Interviewer: The target is hemerythrin from Pseudomonadota: MAHLIWTDQMSTGIAEQDEQHKILIELINRLNDAIQERKDAEILGTVLTELSNYAVHHFGYEEALMDRHGYADTAVHKLEHQTFIEWMAGIKRKLAEEEAAVSAQVINFLRMWVTGHIMKTDRRMGQELSKIAPE

The starting minibinder is: DALRRALAEFEKMYERLRRSVHVSDREADLLDNFYDFVMFMVKNGIGGDEEGAVEFFERFSARLREIVEEEERRHQ

The predicted pose of the binder on its target:
């Protein structure tokens, strides 16, 4: 599968958020490479854990920023973060059970989630908050 | 039966929030994204067996209920 490539269309207007999104994309691409190289379940599990840990850190940043500014869509935005967390837990379980379709499930979800969340939900957040949080 | 009931409650809470006068076109995209993510995960067995899928829907239904109730209080 092709790598996700950062483009300026993905910018939220908040520099720190954009940098964290670039790191997420790099981790997603590392997972894609491990899958394409047919790495074993232990290696895939390690990369998934690194991605999961960074995602939790990243969501904490966004949620704190939204809470601090009383962002109107905070609750719905947090629901989308919960979907990613639930997905990661489920994929790690399936990987431990050695299910054959895990690789396709991983990449298909990540592409859908990046498009739906970063390109839409995070950009809306950034557009609303950029005047209040110049960083 | 339990799964059917859990799914129906999830759908009920989703539709109730989606149709709220305080969830305008502004939030519609976000809710639609959320719904698509949940349905994709269930379709791909992310919740696990039937009991896991029930718990999955119950967690999201509980979150949706909290949001709906808060929206209703705010506009009381």

Every structure and binding effect here is computed, and none is measured.

How does p.Leu30Met/p.Phe37Leu/p.Phe60Lys/p.Ile67Leu affect binding?

Designer: Neutral, by prediction, so the start remains the running best. Binder Leu37 loses the target's Glu80 and Met112 but reaches Phe84, Trp87 and Phe109, an aromatic patch suited to leucine. Binder Lys60 trades packing for a hydrogen bond to target Thr83 and a salt bridge with Glu86. Gains and losses may cancel.

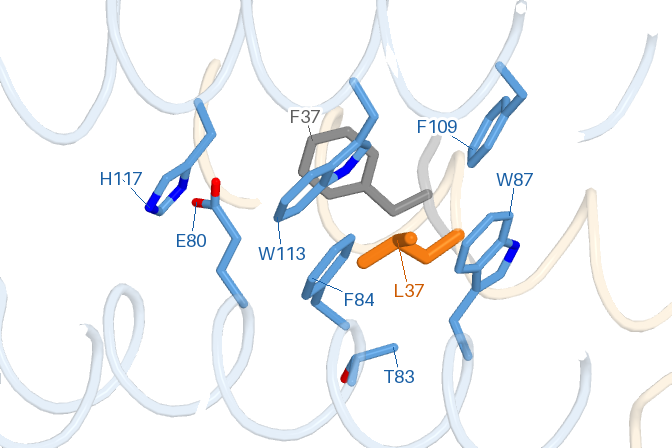
Binder p.Phe37Leu near target Phe84, Trp87 and Phe109, with the old side chain gray, the new orange and target residues blue. Each close-up shows one of several predicted models, with close polar atoms joined by dashes; a bond that most other predictions lack is treated as absent in the text.

Interviewer: Would p.Phe34Ser/p.Asn44Thr be a stronger or weaker candidate?

Designer: Far weaker, the model suggests, with no reliable placement. Binder Phe34 lies against target Leu79 and Thr83, which small, polar serine may cover poorly. Binder Asn44, whose backbone bonds to target Lys94, changes too, so the cause is unresolved.

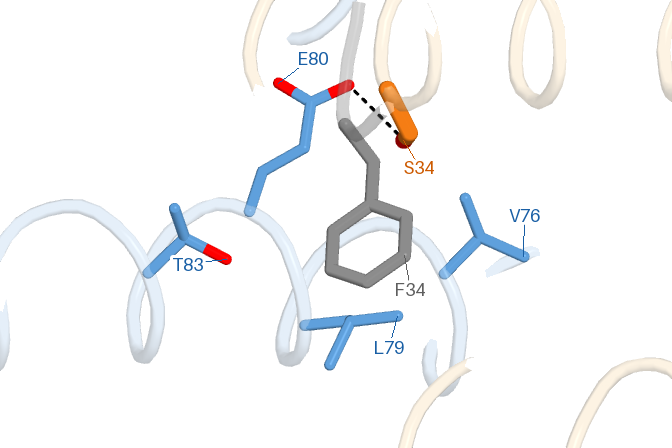
Binder p.Phe34Ser beside target Leu79 and Thr83.

Interviewer: Suppose we introduce p.Arg26Leu/p.Glu27Leu/p.Phe37Trp/p.Phe40Arg. What happens to binding?

Designer: Predicted binding drops sharply, and the arrangement becomes uncertain. Binder position 26 can no longer form its salt bridge with target Asp73. Tryptophan may crowd position 37, while Arg40 brings charge to the target's greasy Phe109 and Met112.

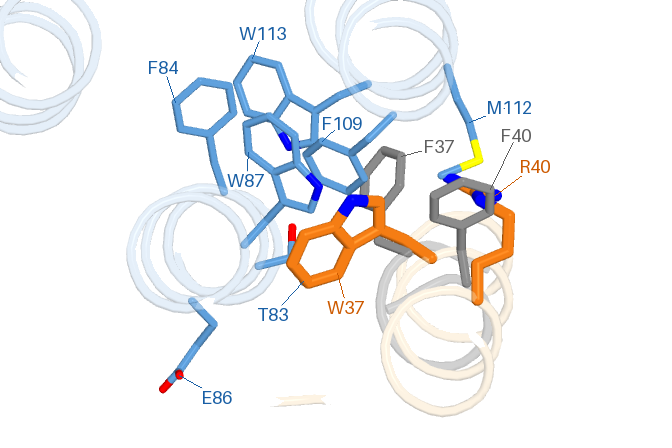
Binder p.Phe37Trp/p.Phe40Arg, overlaid on the earlier pose, near target Trp87, Phe109 and Met112.

Interviewer: Is p.Phe40Trp/p.Asn44Tyr a downgrade from the running best?

Designer: Yes, a predicted downgrade. Binder Trp40 meets the same target residues as phenylalanine, Phe109 and Met112. Binder Tyr44 only grazes target Trp87, giving up Gln105 and the backbone bond to Lys94. The added bulk seems to buy little.

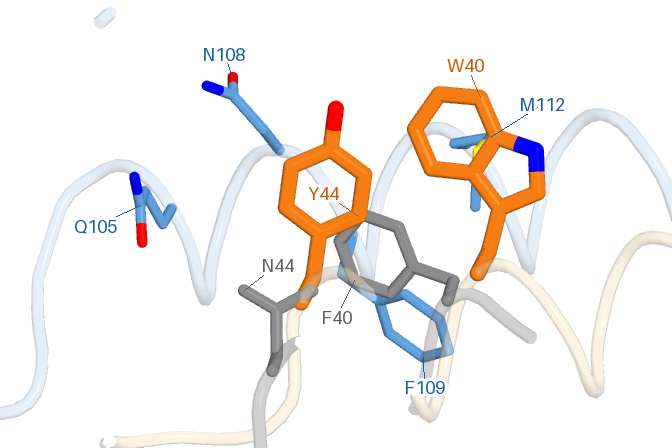
Binder p.Phe40Trp/p.Asn44Tyr near target Gln105, Phe109 and Met112.

Interviewer: How does p.Leu30Phe/p.Phe56Val/p.Phe60Asn/p.Ile67Trp alter recognition of the target?

Designer: Modelled recognition worsens. Binder Phe30 finds no new partners, and Val56 scarcely reaches target Glu86. Binder Asn60 hydrogen-bonds to that glutamate but stops packing against target Gln82 and Thr83. Thinner coverage of this helix may outweigh the new bond.

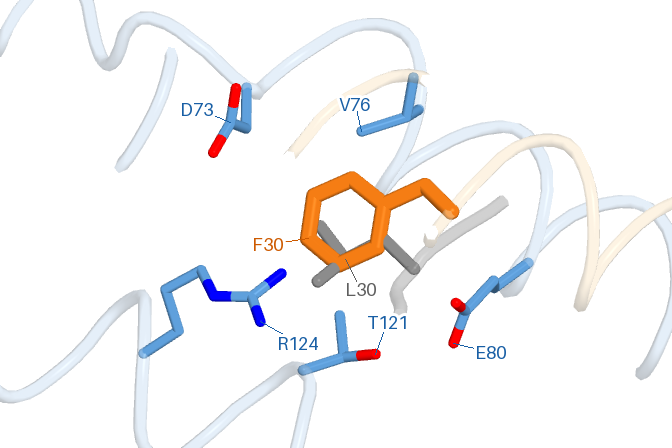
Binder p.Leu30Phe among target Asp73, Val76, Thr121 and Arg124.

Interviewer: What is the effect of p.Arg26His/p.Ile46Val?

Designer: Positive, as computed, and this becomes the running best. Binder His26 rests against target Asp73 and Arg124, without the former salt bridge. In the binder's loop, Val46 keeps target Trp87 and the backbone bond to Arg93, exchanging Ile91 and Lys94 for Gly90. Binder Phe37 gains target Trp87 and Phe109, so the smaller side chains may allow better seating.

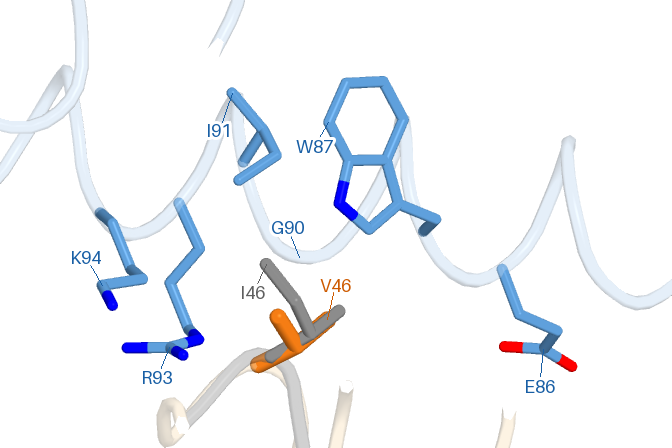
Binder p.Ile46Val near target Trp87, Gly90 and Arg93.

Interviewer: Does p.Phe34Val/p.Phe37Thr make a stronger or weaker candidate?

Designer: Much weaker, by prediction. Binder Val34 keeps target Leu79 and exchanges Thr83 for Glu80. Binder Thr37 loses target Trp87 and Trp113, plausibly because it is too short and polar for those rings, though this step cannot separate the changes.

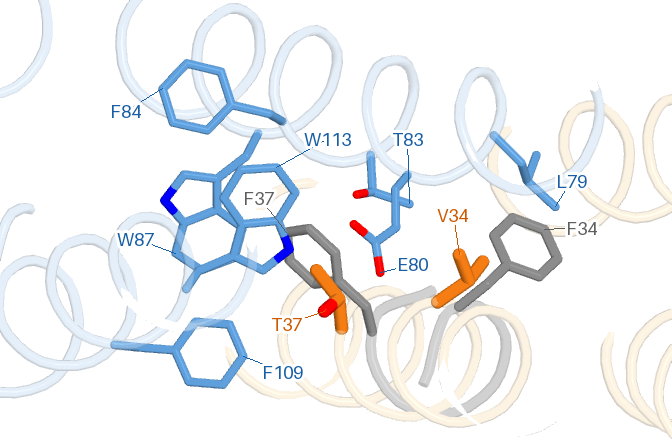
Binder p.Phe34Val/p.Phe37Thr facing target Leu79, Thr83, Trp87 and Trp113.

Interviewer: What happens to binding with p.Glu27Val/p.Asn33Tyr/p.Phe34Met/p.Gly48Met?

Designer: Expected binding falls steeply. The contacts don't readily explain it: binder Tyr33 gains hydrogen bonds to the backbone of target Met112 and Trp113, and Val27 removes a like charge beside target Asp73. However, binder Val46 loses target Gly90 and Arg93, perhaps because replacing nearby Gly48 disturbs the loop.

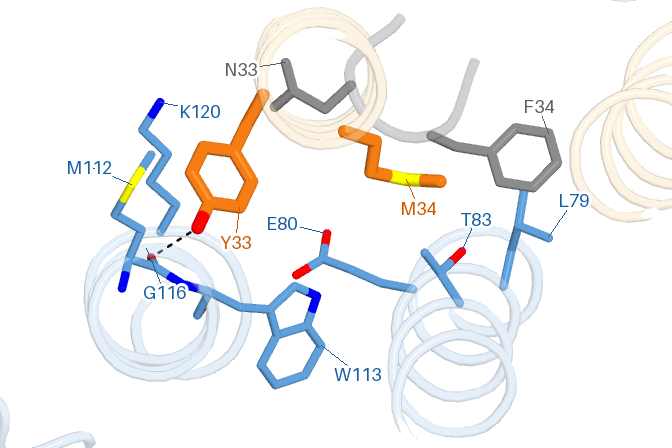
Binder p.Asn33Tyr/p.Phe34Met near target Leu79, Glu80, Met112 and Trp113.

Interviewer: Should p.Asp29Ala/p.Leu30Val/p.Leu31Pro/p.Phe60Trp count as a downgrade?

Designer: Yes, a large predicted downgrade, with no dependable pose. Binder Asp29 forms a salt bridge with target Lys120 in the running best, which alanine cannot do. Proline may also distort the binder's second helix where Leu30 and Leu31 meet target Val76.

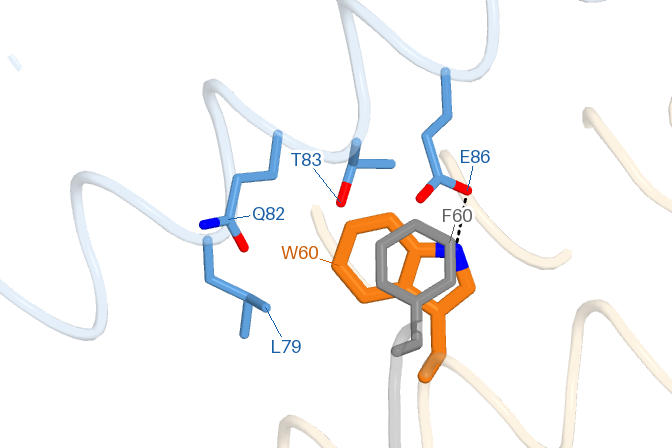
Binder p.Phe60Trp near target Gln82, Thr83 and Glu86.

Interviewer: How does p.Phe40Lys/p.Ile67Leu change recognition?

Designer: It worsens greatly in the model. Binder Leu67 retains target Ala75 and Leu79, but Lys40 leaves target Phe109 for Met112, and binder Phe37 loses target Trp87 and Phe109. Charge beside that aromatic patch is the likelier culprit, consistent with the Arg40 variant.

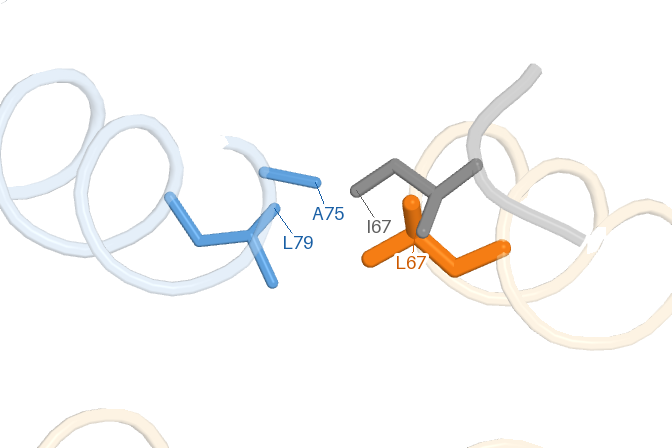
Binder p.Ile67Leu beside target Ala75 and Leu79.

Interviewer: And the effect of p.Asp29Gln/p.Arg59Tyr?

Designer: Negative, and strongly so in the prediction, which finds no convincing pose. Neutral side chains replace two salt bridge partners: binder Asp29 for target Lys120, and binder Arg59 for target Glu86. Either loss could matter.

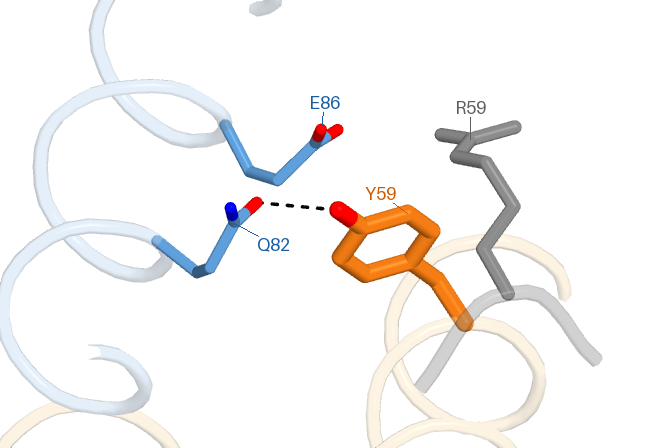
Binder p.Arg59Tyr near target Gln82 and Glu86.

Interviewer: Is p.Leu17Val/p.Glu27Gln/p.Leu30Ile/p.Asn44Glu stronger or weaker?

Designer: Stronger, the model indicates, and all four changes carry forward. Binder Gln27 replaces a negative charge beside target Asp73 with a hydrogen bond to it, an appealing explanation, though not isolated. Binder Ile30 keeps target Val76 and swaps Thr121 for Glu80. Binder Glu44 preserves the backbone bond to target Lys94, and binder Val17 makes no lasting contact.

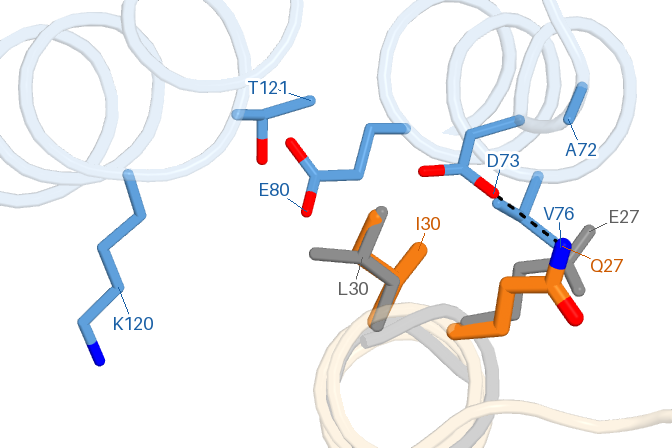
Binder p.Glu27Gln/p.Leu30Ile near target Asp73, Val76 and Glu80.

Interviewer: Suppose we try p.His26Asp/p.Phe37Val. What happens?

Designer: Predicted binding decreases sharply. Binder Asp26 gains a salt bridge with target Arg124 but puts negative charge beside Asp73. Binder Val37 touches target Phe109 and Trp113 while losing Thr83 and Trp87. Like threonine, it may be too short.

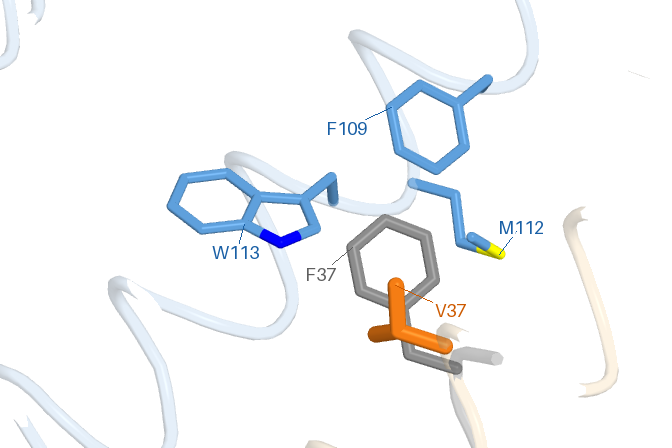
Binder p.Phe37Val near target Phe109 and Trp113, with the old binder overlaid on the new pose.

Interviewer: Would p.Asp29Ser/p.Phe60Leu/p.Arg63Lys/p.Leu64Arg be a downgrade?

Designer: Yes, a severe one as computed, with no trustworthy placement. Serine cannot keep binder Asp29's salt bridge. The other changes rework the binder's third helix, where Phe60 covers target Gln82, Thr83 and Glu86, and Arg63 leans on target Leu79. Their separate effects are unknown.

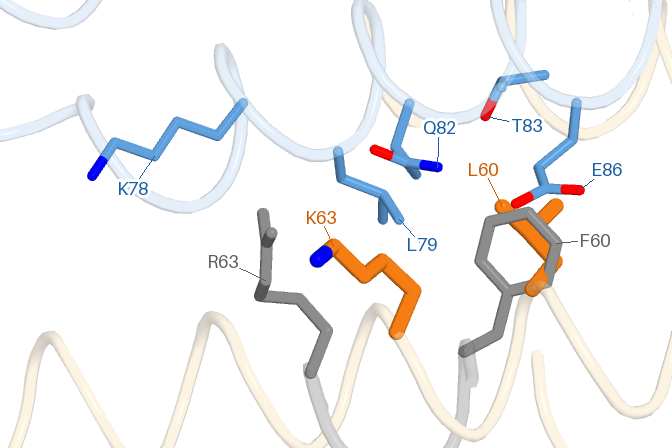
Binder p.Phe60Leu/p.Arg63Lys facing target Leu79, Gln82 and Glu86.

Interviewer: How does p.Asp29Gln/p.Gly48Trp affect recognition?

Designer: Modelled recognition worsens markedly, and the binder shifts. Its Gln29 has no stable partner in place of target Lys120, and its Trp48 only brushes target Glu86, Trp87 and Gly90. Binder Phe37 loses target Trp87 and Phe109. The missing charge or the bulkier loop could be responsible.

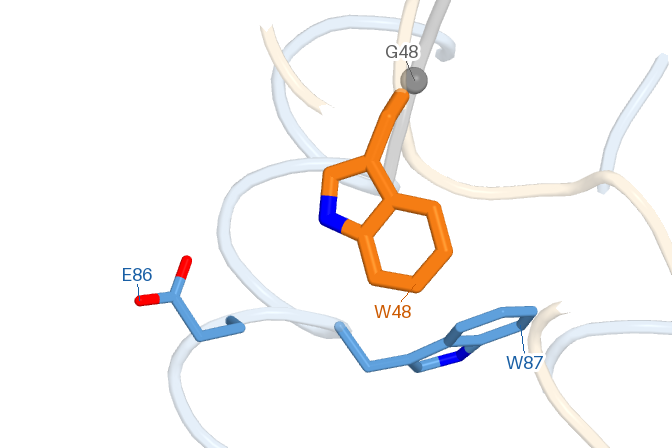
Binder p.Gly48Trp near target Glu86 and Trp87, with the old binder overlaid on the new pose.

Interviewer: What is the effect of p.Phe34Val/p.Phe56Leu?

Designer: Positive, by prediction, giving a new running best. Binder Val34 touches target Leu79, Glu80 and Thr83, where phenylalanine was reaching only Leu79, and binder Leu56 keeps target Glu86. Binder Gln27 gains a hydrogen bond to target Ala72's backbone, and binder Arg63 one to target Gln82. Val34 also appeared in the poor Thr37 variant, which points toward threonine as the problem there, although the backgrounds differ.

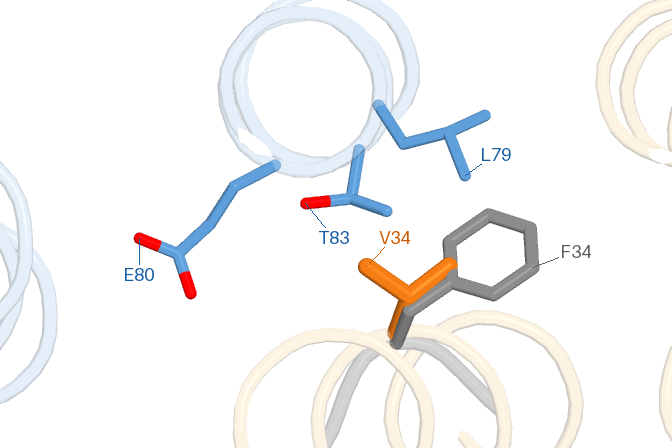
Binder p.Phe34Val against target Leu79, Glu80 and Thr83.

Interviewer: Which design is best overall?

Designer: The one carrying p.Leu17Val/p.Arg26His/p.Glu27Gln/p.Leu30Ile/p.Phe34Val/p.Asn44Glu/p.Ile46Val/p.Phe56Leu. It is predicted to bind far better than the start, with a confidently modelled interface.

Its sequence is: DALRRALAEFEKMYERVRRSVHVSDHQADILDNVYDFVMFMVKEGVGGDEEGAVELFERFSARLREIVEEEERRHQ

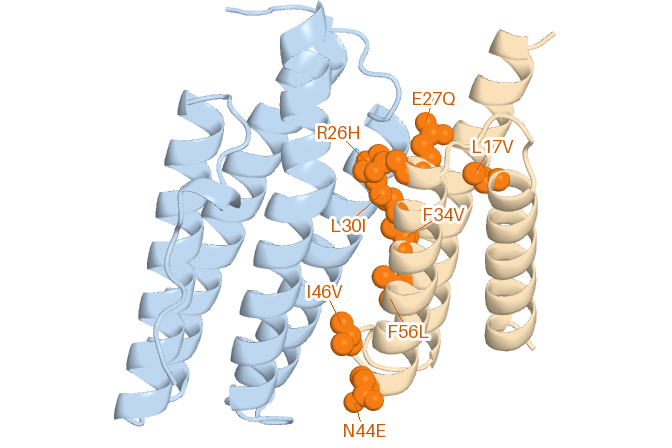
The final complex, with the target pale blue, the binder pale orange and side chains differing from the start as orange spheres.

Interviewer: What does this target want from a binder?

Designer: The predictions favor hydrophobic coverage of the target helix running from Ala75 through Trp87. Binder Phe37 reaches the aromatic patch of target Trp87, Phe109 and Trp113, and leucine appears tolerable in its place. Binder Ile30, Leu31, Val34, Met41, Leu56, Phe60 and Ile67 supply the surrounding packing, with compact Val46 in the loop.

Around the edges, they favor histidine at binder position 26 and a neutral hydrogen-bonding residue at 27, both facing target Asp73. They also favor keeping binder Arg59 opposite target Glu86, and the backbone bonds from binder positions 44 and 46 to target Lys94 and Arg93. Binder Asp29 seems worth retaining, since every variant replacing it fares much worse, although its salt bridge is not among the final design's main contacts.

They disfavor short side chains at binder position 37, positive charge at 40, bulk at 48, proline within the second helix and acids facing target Asp73. Because every step combines changes, each of these preferences remains an inference.